Mutations in a minibinder against Rrp40

A methionine on a helix of the target, the exosome complex component Rrp40 from Nosematidae, lay against both helices of a 64-residue minibinder. All structures and binding outcomes described here were predicted by computation, and none was measured.

Target sequence: MRFVKLREVFPGDKIEEKLTKSLGIHKDRAYVHGVLCRVSNHLFVMSKTKRYTPFIDDLVIGRIQYVSGDFYRVDLGTTTGILPSLAFTNASKRNKPELKKDDYVFCKVEKVGVEPLLSCVGEGFGLIEGYVFGIEVWRSQWLYMSNRLFEVGQRYKFKMAVGVNGFVSIVGDNPESVREIYELINSNK

Starting binder sequence: FDSEEDRELFNEAFAAQLQAAIFNNGGDDDFDISEEEYQSLFKDAYDFFKKIKSGELKIGLVDF

Computed backbone of the complex, before any changes:
Amino acid sequence: MRFVKLREVFPGDKIEEKLTKSLGIHKDRAYVHGVLCRVSNHLFVMSKTKRYTPFIDDLVIGRIQYVSGDFYRVDLGTTTGILPSLAFTNASKRNKPELKKDDYVFCKVEKVGVEPLLSCVGEGFGLIEGYVFGIEVWRSQWLYMSNRLFEVGQRYKFKMAVGVNGFVSIVGDNPESVREIYELINSNK
Amino acid sequence: FDSEEDRELFNEAFAAQLQAAIFNNGGDDDFDISEEEYQSLFKDAYDFFKKIKSGELKIGLVDF
């Protein structure tokens, strides 16, 4: 099957080819700056900058950069998102989360824009207590959509959250185990 | 596939596999994916899809 680079595309560009579209494309429009690629009947965009571009329903890991009574500003890498203090499971004005600057959170992107709106409502979202590592954005997308973690899970006991923005969190038995898991996910074997 | 959502999930998984293969090979313009590698990437995407549908795996979160 031949891999073909078709053309450079920018956010908002219409992709008129009548082929299967997935990564970097939504409703026949590119949402990242990159190269439109084809393999067989599949179209996808490979990002030129390897930067994360937020998209709705993405699961991300961010670091708290600013704390307000009503919201947090969350660093997602190349952009900053807004996480309302009430956007947590069972949150109310009397039961707000107590996150601090430099805490890590696992969130969903609710709305895109200059500052994406984030949410921690739902099981497994919220404060991260494990070791947080950076990885290449394409690798986070692959881990997100592959059996790699299931394969690693046959050898190790661990918990992991994968942010499609190029971060992972690992909770393992000890620091050496965590390092070994990181090296396994940061390789192809 | 049972639904459009299932088809979309599989297509995203397969595209992620294709993208990873290209990045791992350096992204040369004359790059060809062998039939054997293509079928392996397809099978990996399908195996992933089945584990999501069965509940053995969750997107974004794992606990082993």
């Amino acid at each position: 099957m031949r891999f073909v680079k078709l053309r450079e595309v920018f956010p908002g560009d219409k992709i008129e080819e009548k082929l299967t579209k997935s990564l970097g494309i939504h409703k026949d429009r590119a949402y990242v700056h990159g190269v439109l690629c084809r393999v067989s009947n599949h179209l996808f965009v490979m990002s030129k900058t390897k930067r994360y571009t937020p998209f709705i329903d993405d699961l991300v890991i961010g670091r708290i950069q600013y704390v307000s009574g009503d919201f947090y500003r969350v660093d997602l890498g190349t952009t900053t998102g807004i996480l309302p203090s009430l956007a947590f499971t069972n949150a109310s004005k009397r039961n707000k989360p107590e996150l601090k600057k430099d805490d890590y959170v696992f969130c969903k992107v609710e709305k895109v824009g200059v500052e994406p709106l984030l949410s921690c409502v739902g099981e497994g979202f919220g404060l991260i207590e494990g070791y947080v590592f950076g990885i290449e954005v394409w690798r986070s997308q692959w881990l997100y959509m592959s059996n790699r973690l299931f394969e690693v899970g046959q050898r190790y006991k661990f918990k992991m959250a994968v942010g499609v923005n190029g971060f992972v969190s690992i909770v393992g038995d000890n620091p050496e185990s965590v390092r070994e898991i990181y090296e396994l996910i940061n390789s192809n074997k | 596939f049972d639904s459009e959502e299932d088809r979309e999930l599989f297509n995203e998984a397969f595209a992620a596999q294709l993208q990873a293969a290209i990045f791992n090979n350096g992204g040369d313009d004359d790059f060809d994916i062998s039939e054997e590698e293509y079928q392996s990437l397809f099978k990996d995407a399908y195996d992933f899809f089945k584990k999501i549908k069965s509940g053995e795996l969750k997107i974004g979160l794992v606990d082993f």

That methionine was Met145. The binder's first helix also reached target Leu23, His42 and Trp138, while its first strand paired with the target's N-terminus and its second with the strand around target Met160. Each trial mutated the working design, meaning the best one so far.

Trial 1 made L9S/F64Y. Binder Leu9, in the first helix, had touched target Met145, and the binder's terminal Phe64 had nestled among target Leu149, Phe150, Gly153 and Phe158. The predicted effect on binding, judged against the starting design, was a large reduction. No reliable pose emerged. Both mutations added polarity at hydrophobic contacts, so either could have been responsible.

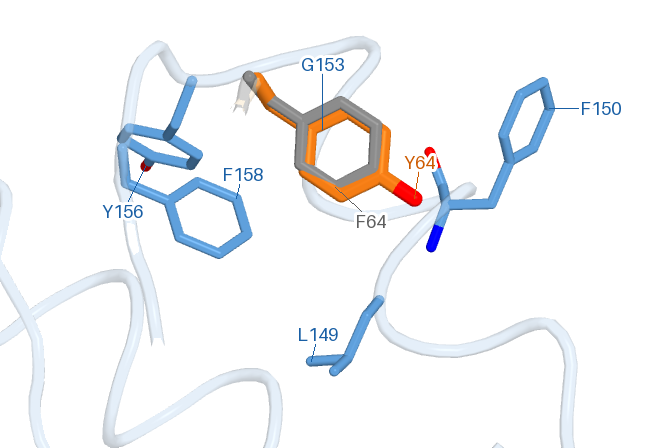
F64Y near target Leu149, Phe150 and Phe158, with the old side chain gray, the new one orange and target residues blue. These views use one predicted model apiece and draw its polar contacts as dashes; some don't hold up in repeat predictions, and the text doesn't count them.

Trial 2 made Q19M in the first helix, where binder Gln19 had touched target Leu23 and hydrogen-bonded to Gln141. Judged against the working design, Q19M conferred improved predicted binding and was kept. The methionine lay against target Leu23, Trp138 and Gln141, and binder Asp30 gained a salt bridge to target Arg2. Nonpolar packing probably suited this patch better than the lost hydrogen bond.

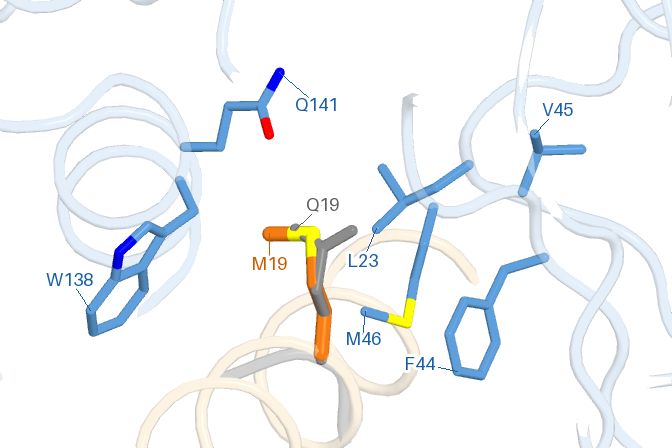
Q19M with target Leu23, Phe44, Trp138 and Gln141.

Trial 3 made D30G/K51R. Binder Asp30, in the first strand, had held that salt bridge, and Lys51, in the second helix, had rested on target Asn147 and Phe150. With this pair, the prediction suggested, the binder might well bind more avidly, and both were carried forward. Gly30 made backbone hydrogen bonds to target Arg2 and Phe3, and nearby binder Asp29 and Asp32 bonded to the target's backbone. Arg51 hydrogen-bonded to target Asn147 while staying on Phe150. Closer strand pairing, the arginine's bond or both could explain the gain.

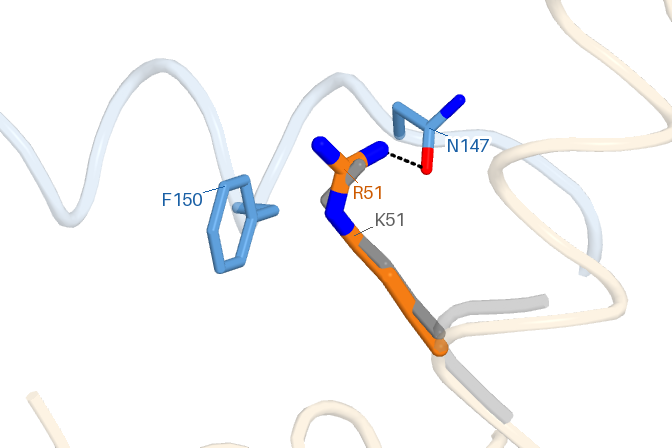
K51R beside target Asn147 and Phe150.

Trial 4 made Q17N in the first helix, where binder Gln17 had hydrogen-bonded to the backbone of target Met145. In the model, the variant engaged the target about as strongly as the working design did, and it was not adopted. The shorter amide bonded to target Trp142 instead, perhaps an even trade, although contacts also shifted elsewhere.

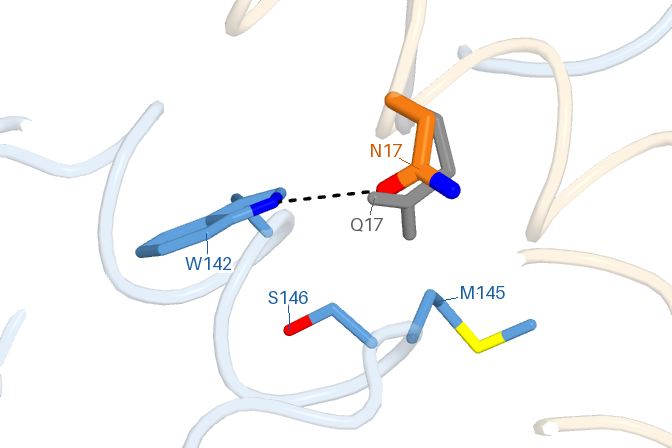
Q17N with target Trp142, Met145 and Ser146.

Trial 5 made L57M in the loop after the second helix, where binder Leu57 had touched target Phe150. The mutation was expected to leave affinity about intact and was set aside. Methionine met the same ring, suggesting that either hydrophobic side chain could serve.

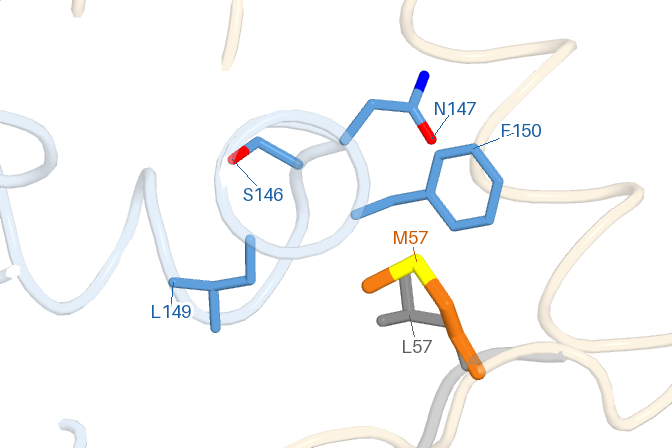
L57M near target Leu149 and Phe150.

Trial 6 made N24M late in the first helix, where binder Asn24 had touched target Asn188. The computed effect on binding was an improvement, and the mutation joined the working design. Met24 kept that contact and added target Trp138 and Trp142, while binder Met19 reached target Phe44. A longer, nonpolar side chain probably covered the indole rings better than a short amide could.

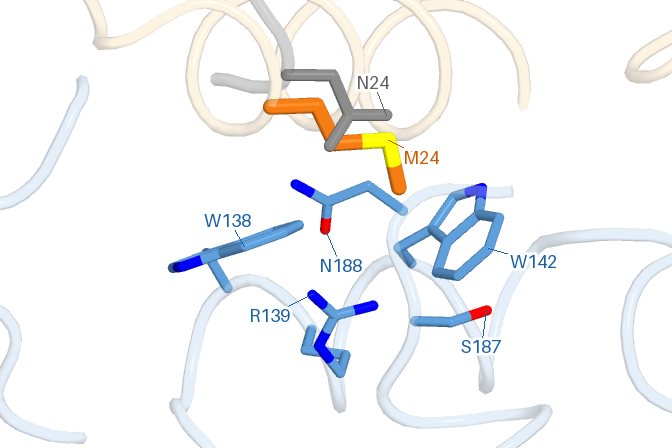
N24M with target Trp138, Trp142 and Asn188.

Trial 7 made I59L in the loop before the second strand, where binder Ile59 had lain against target Tyr144 and Met145. Judged against the working design, I59L conferred greatly diminished binding in the model and was dropped. Leucine retained Tyr144 but lost Met145. Isoleucine's branching may have fitted better, though this small contact change hardly explained so large a fall.

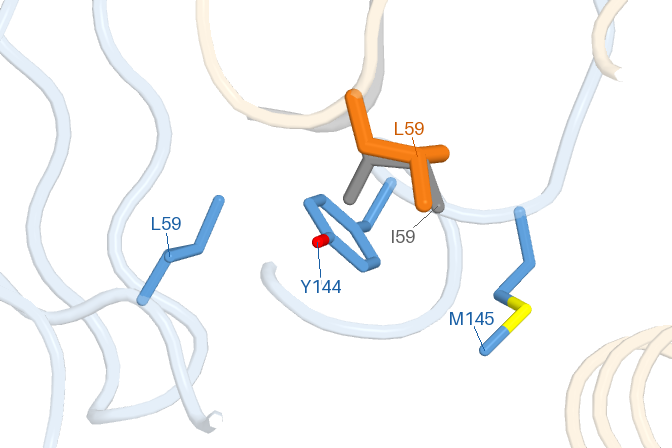
I59L beside target Tyr144 and Met145.

Trial 8 made F31G in the first strand, where binder Phe31 had both packed against target Phe3 and paired with its backbone. With F31G, the modelled binder might well bind less avidly, so phenylalanine stayed. Glycine only grazed Phe3, and binder Gly27 and Asp29 lost hold of target Lys5. Removing the ring and freeing the backbone probably loosened the whole segment.

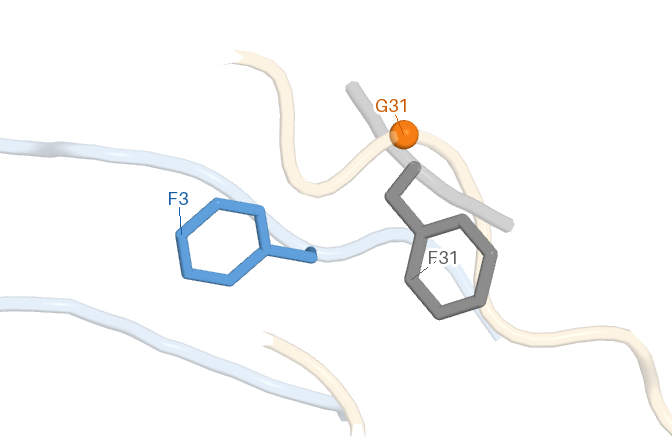
F31G beside target Phe3.

Trial 9 made Q17N again, now with binder Met24 present and Gln17 bonded to both target Trp142 and the Met145 backbone. The variant was predicted to engage the target about as strongly as the working design, which stood. Asparagine merely brushed target Trp142, Met145 and Ser146, implying that those hydrogen bonds contributed little on balance.

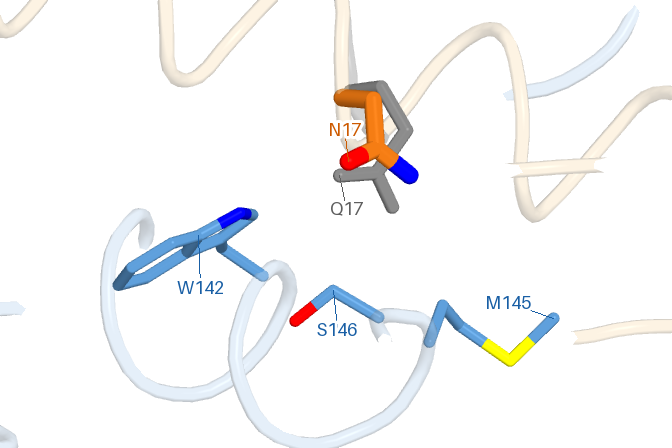
Q17N near target Trp142, Met145 and Ser146.

Trial 10 made G27I in the loop after the first helix, where the backbone of binder Gly27 had hydrogen-bonded to target Lys5. The mutation was expected to lower affinity sharply and was discarded. The binder could not be placed with confidence. Possibly the turn needed a backbone shape open to glycine but unfavorable for a bulky, branched residue.

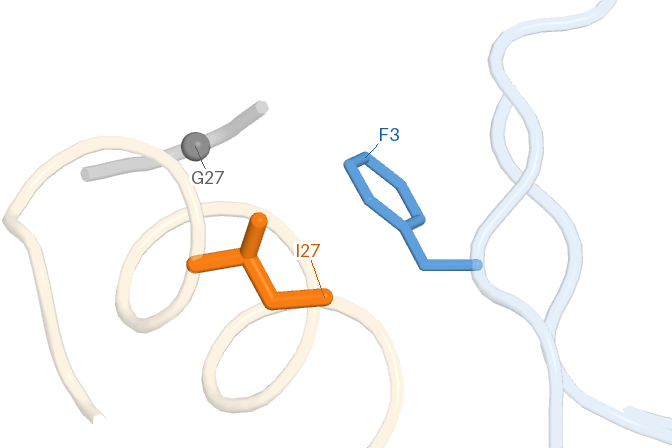
G27I near target Phe3, with the variant laid onto the earlier design's pose.

Trial 11 made F14L/A15G in the first helix, where binder Phe14 had touched target His42 and binder Ala15 had touched target Leu23. The predicted effect on binding was roughly neutral, and neither was kept. Leucine still met His42, glycine made only glancing contact, and binder Ile22 lost target Phe44. This edge of the site apparently tolerated smaller residues.

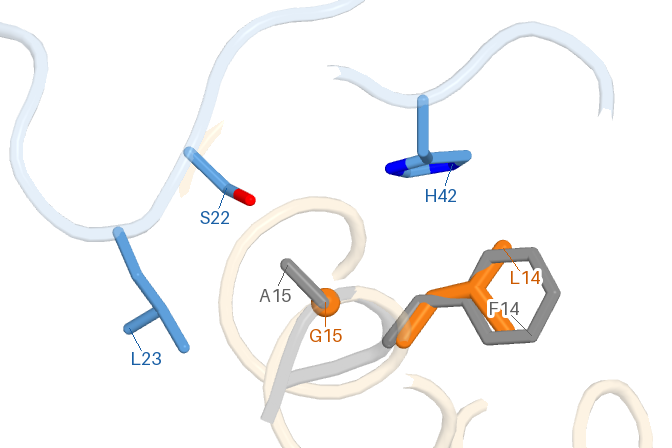
F14L/A15G with target Ser22, Leu23 and His42.

Trial 12 made D32E/D63S, one in each strand. Binder Asp32 had bonded to the backbone of target Met1, and binder Asp63 had leaned on target Lys159. Against the working design, the pair conferred no clear change in computed binding and was left out. Glu32 lay against target Arg2, while Ser63 scarcely reached target Phe158 and Lys159. Neither aspartate seemed essential.

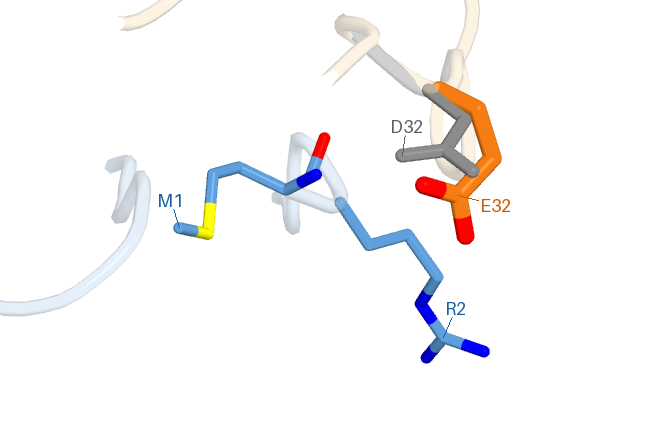
D32E beside target Met1 and Arg2.

Trial 13 made R51Y in the second helix, where binder Arg51 had hydrogen-bonded to target Asn147 and rested on Phe150. With R51Y, by prediction, the binder might well bind less avidly, and arginine was retained. Tyrosine touched both residues without the hydrogen bond, and binder Asp44 lost its backbone bond to Asn147. Lysine had also offered only packing, so arginine's polar contact plausibly mattered.

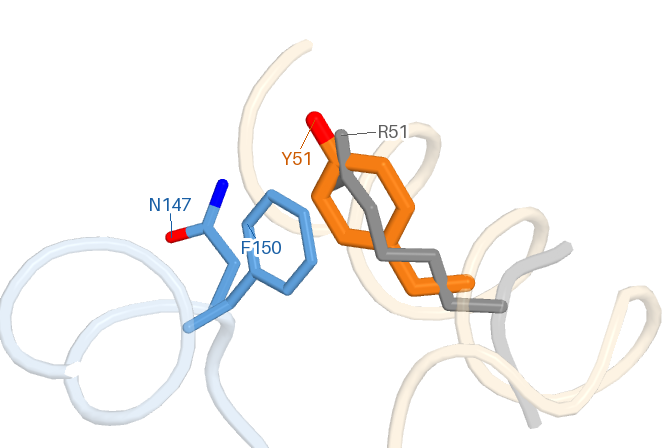
R51Y beside target Asn147 and Phe150.

Trial 14 made E12Q/Q17N in the first helix. Binder Glu12 had touched target Met145, and binder Gln17 had bonded to that residue's backbone and to target Trp142. The modelled variant engaged the target about as strongly as the working design did and was not taken forward. Gln12 stayed on Met145 and Asn17 bonded to Trp142, suggesting that the charge at binder position 12 was dispensable.

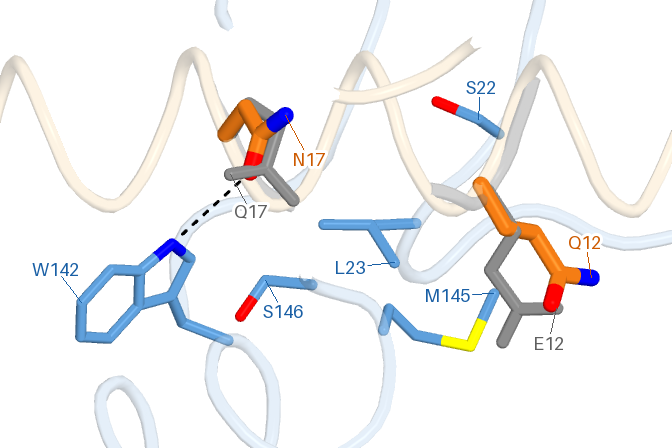
E12Q/Q17N with target Leu23, Trp142 and Met145.

Trial 15 made F14H, at the first-helix position where binder Phe14 had rested on target His42. The mutation was expected to lower affinity greatly and was rejected. No dependable pose was found. Since leucine had been tolerated here alongside A15G, the position probably needed hydrophobicity more than an aromatic ring.

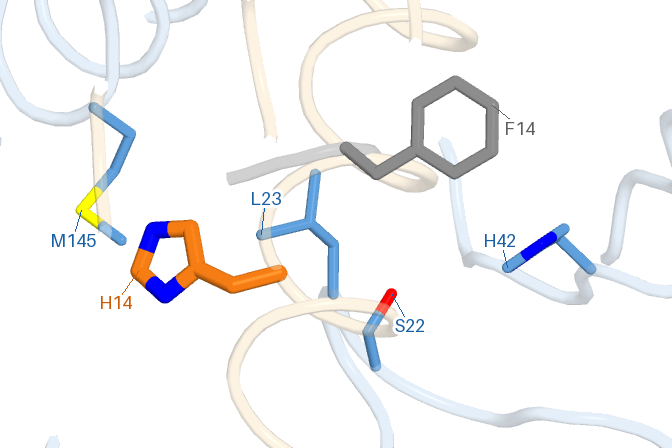
F14H near target Leu23 and His42, with the variant laid onto the earlier design's pose.

The best design overall was the one from trial 6, carrying Q19M/N24M/D30G/K51R, and its predicted binding was far better than that of the starting design.

Final binder sequence: FDSEEDRELFNEAFAAQLMAAIFMNGGDDGFDISEEEYQSLFKDAYDFFKRIKSGELKIGLVDF

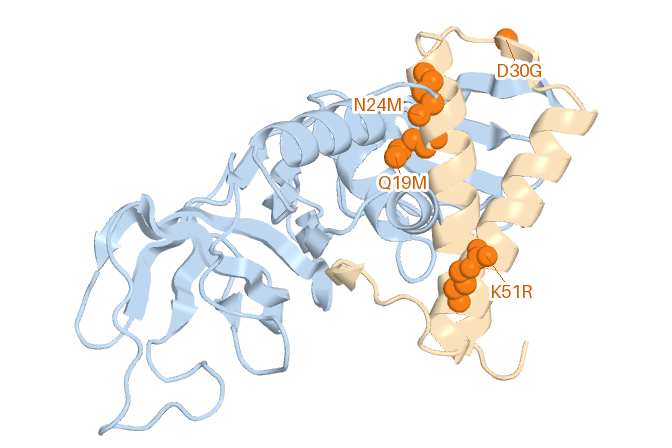
The final complex, with the target pale blue, the binder pale orange and side chains that differ from the start as orange spheres.

The predictions favored a binder with a hydrophobic face on its first helix: methionines at positions 19 and 24 against the target surface around Trp138, and a nonpolar residue at 14 against target His42. They also favored backbone pairing with the target's N-terminal strand, supported by binder Gly27 and Phe31. Binder Gly30 in that strand and Arg51 at target Asn147 helped as a pair, and arginine separately outperformed tyrosine. Binder Ile59 suited target Tyr144 and Met145, while binder Val62 and Phe64, neither tested alone, supplied strand pairing and hydrophobic cover near target Leu149.

Binder positions 12, 15, 17, 32, 57 and 63 accepted the modest changes tried, without predicted gain. The predictions argued against histidine at 14, isoleucine in the turn at 27, removal of the ring at 31, polar replacements at 9 and 64 together, and even the seemingly conservative leucine at 59.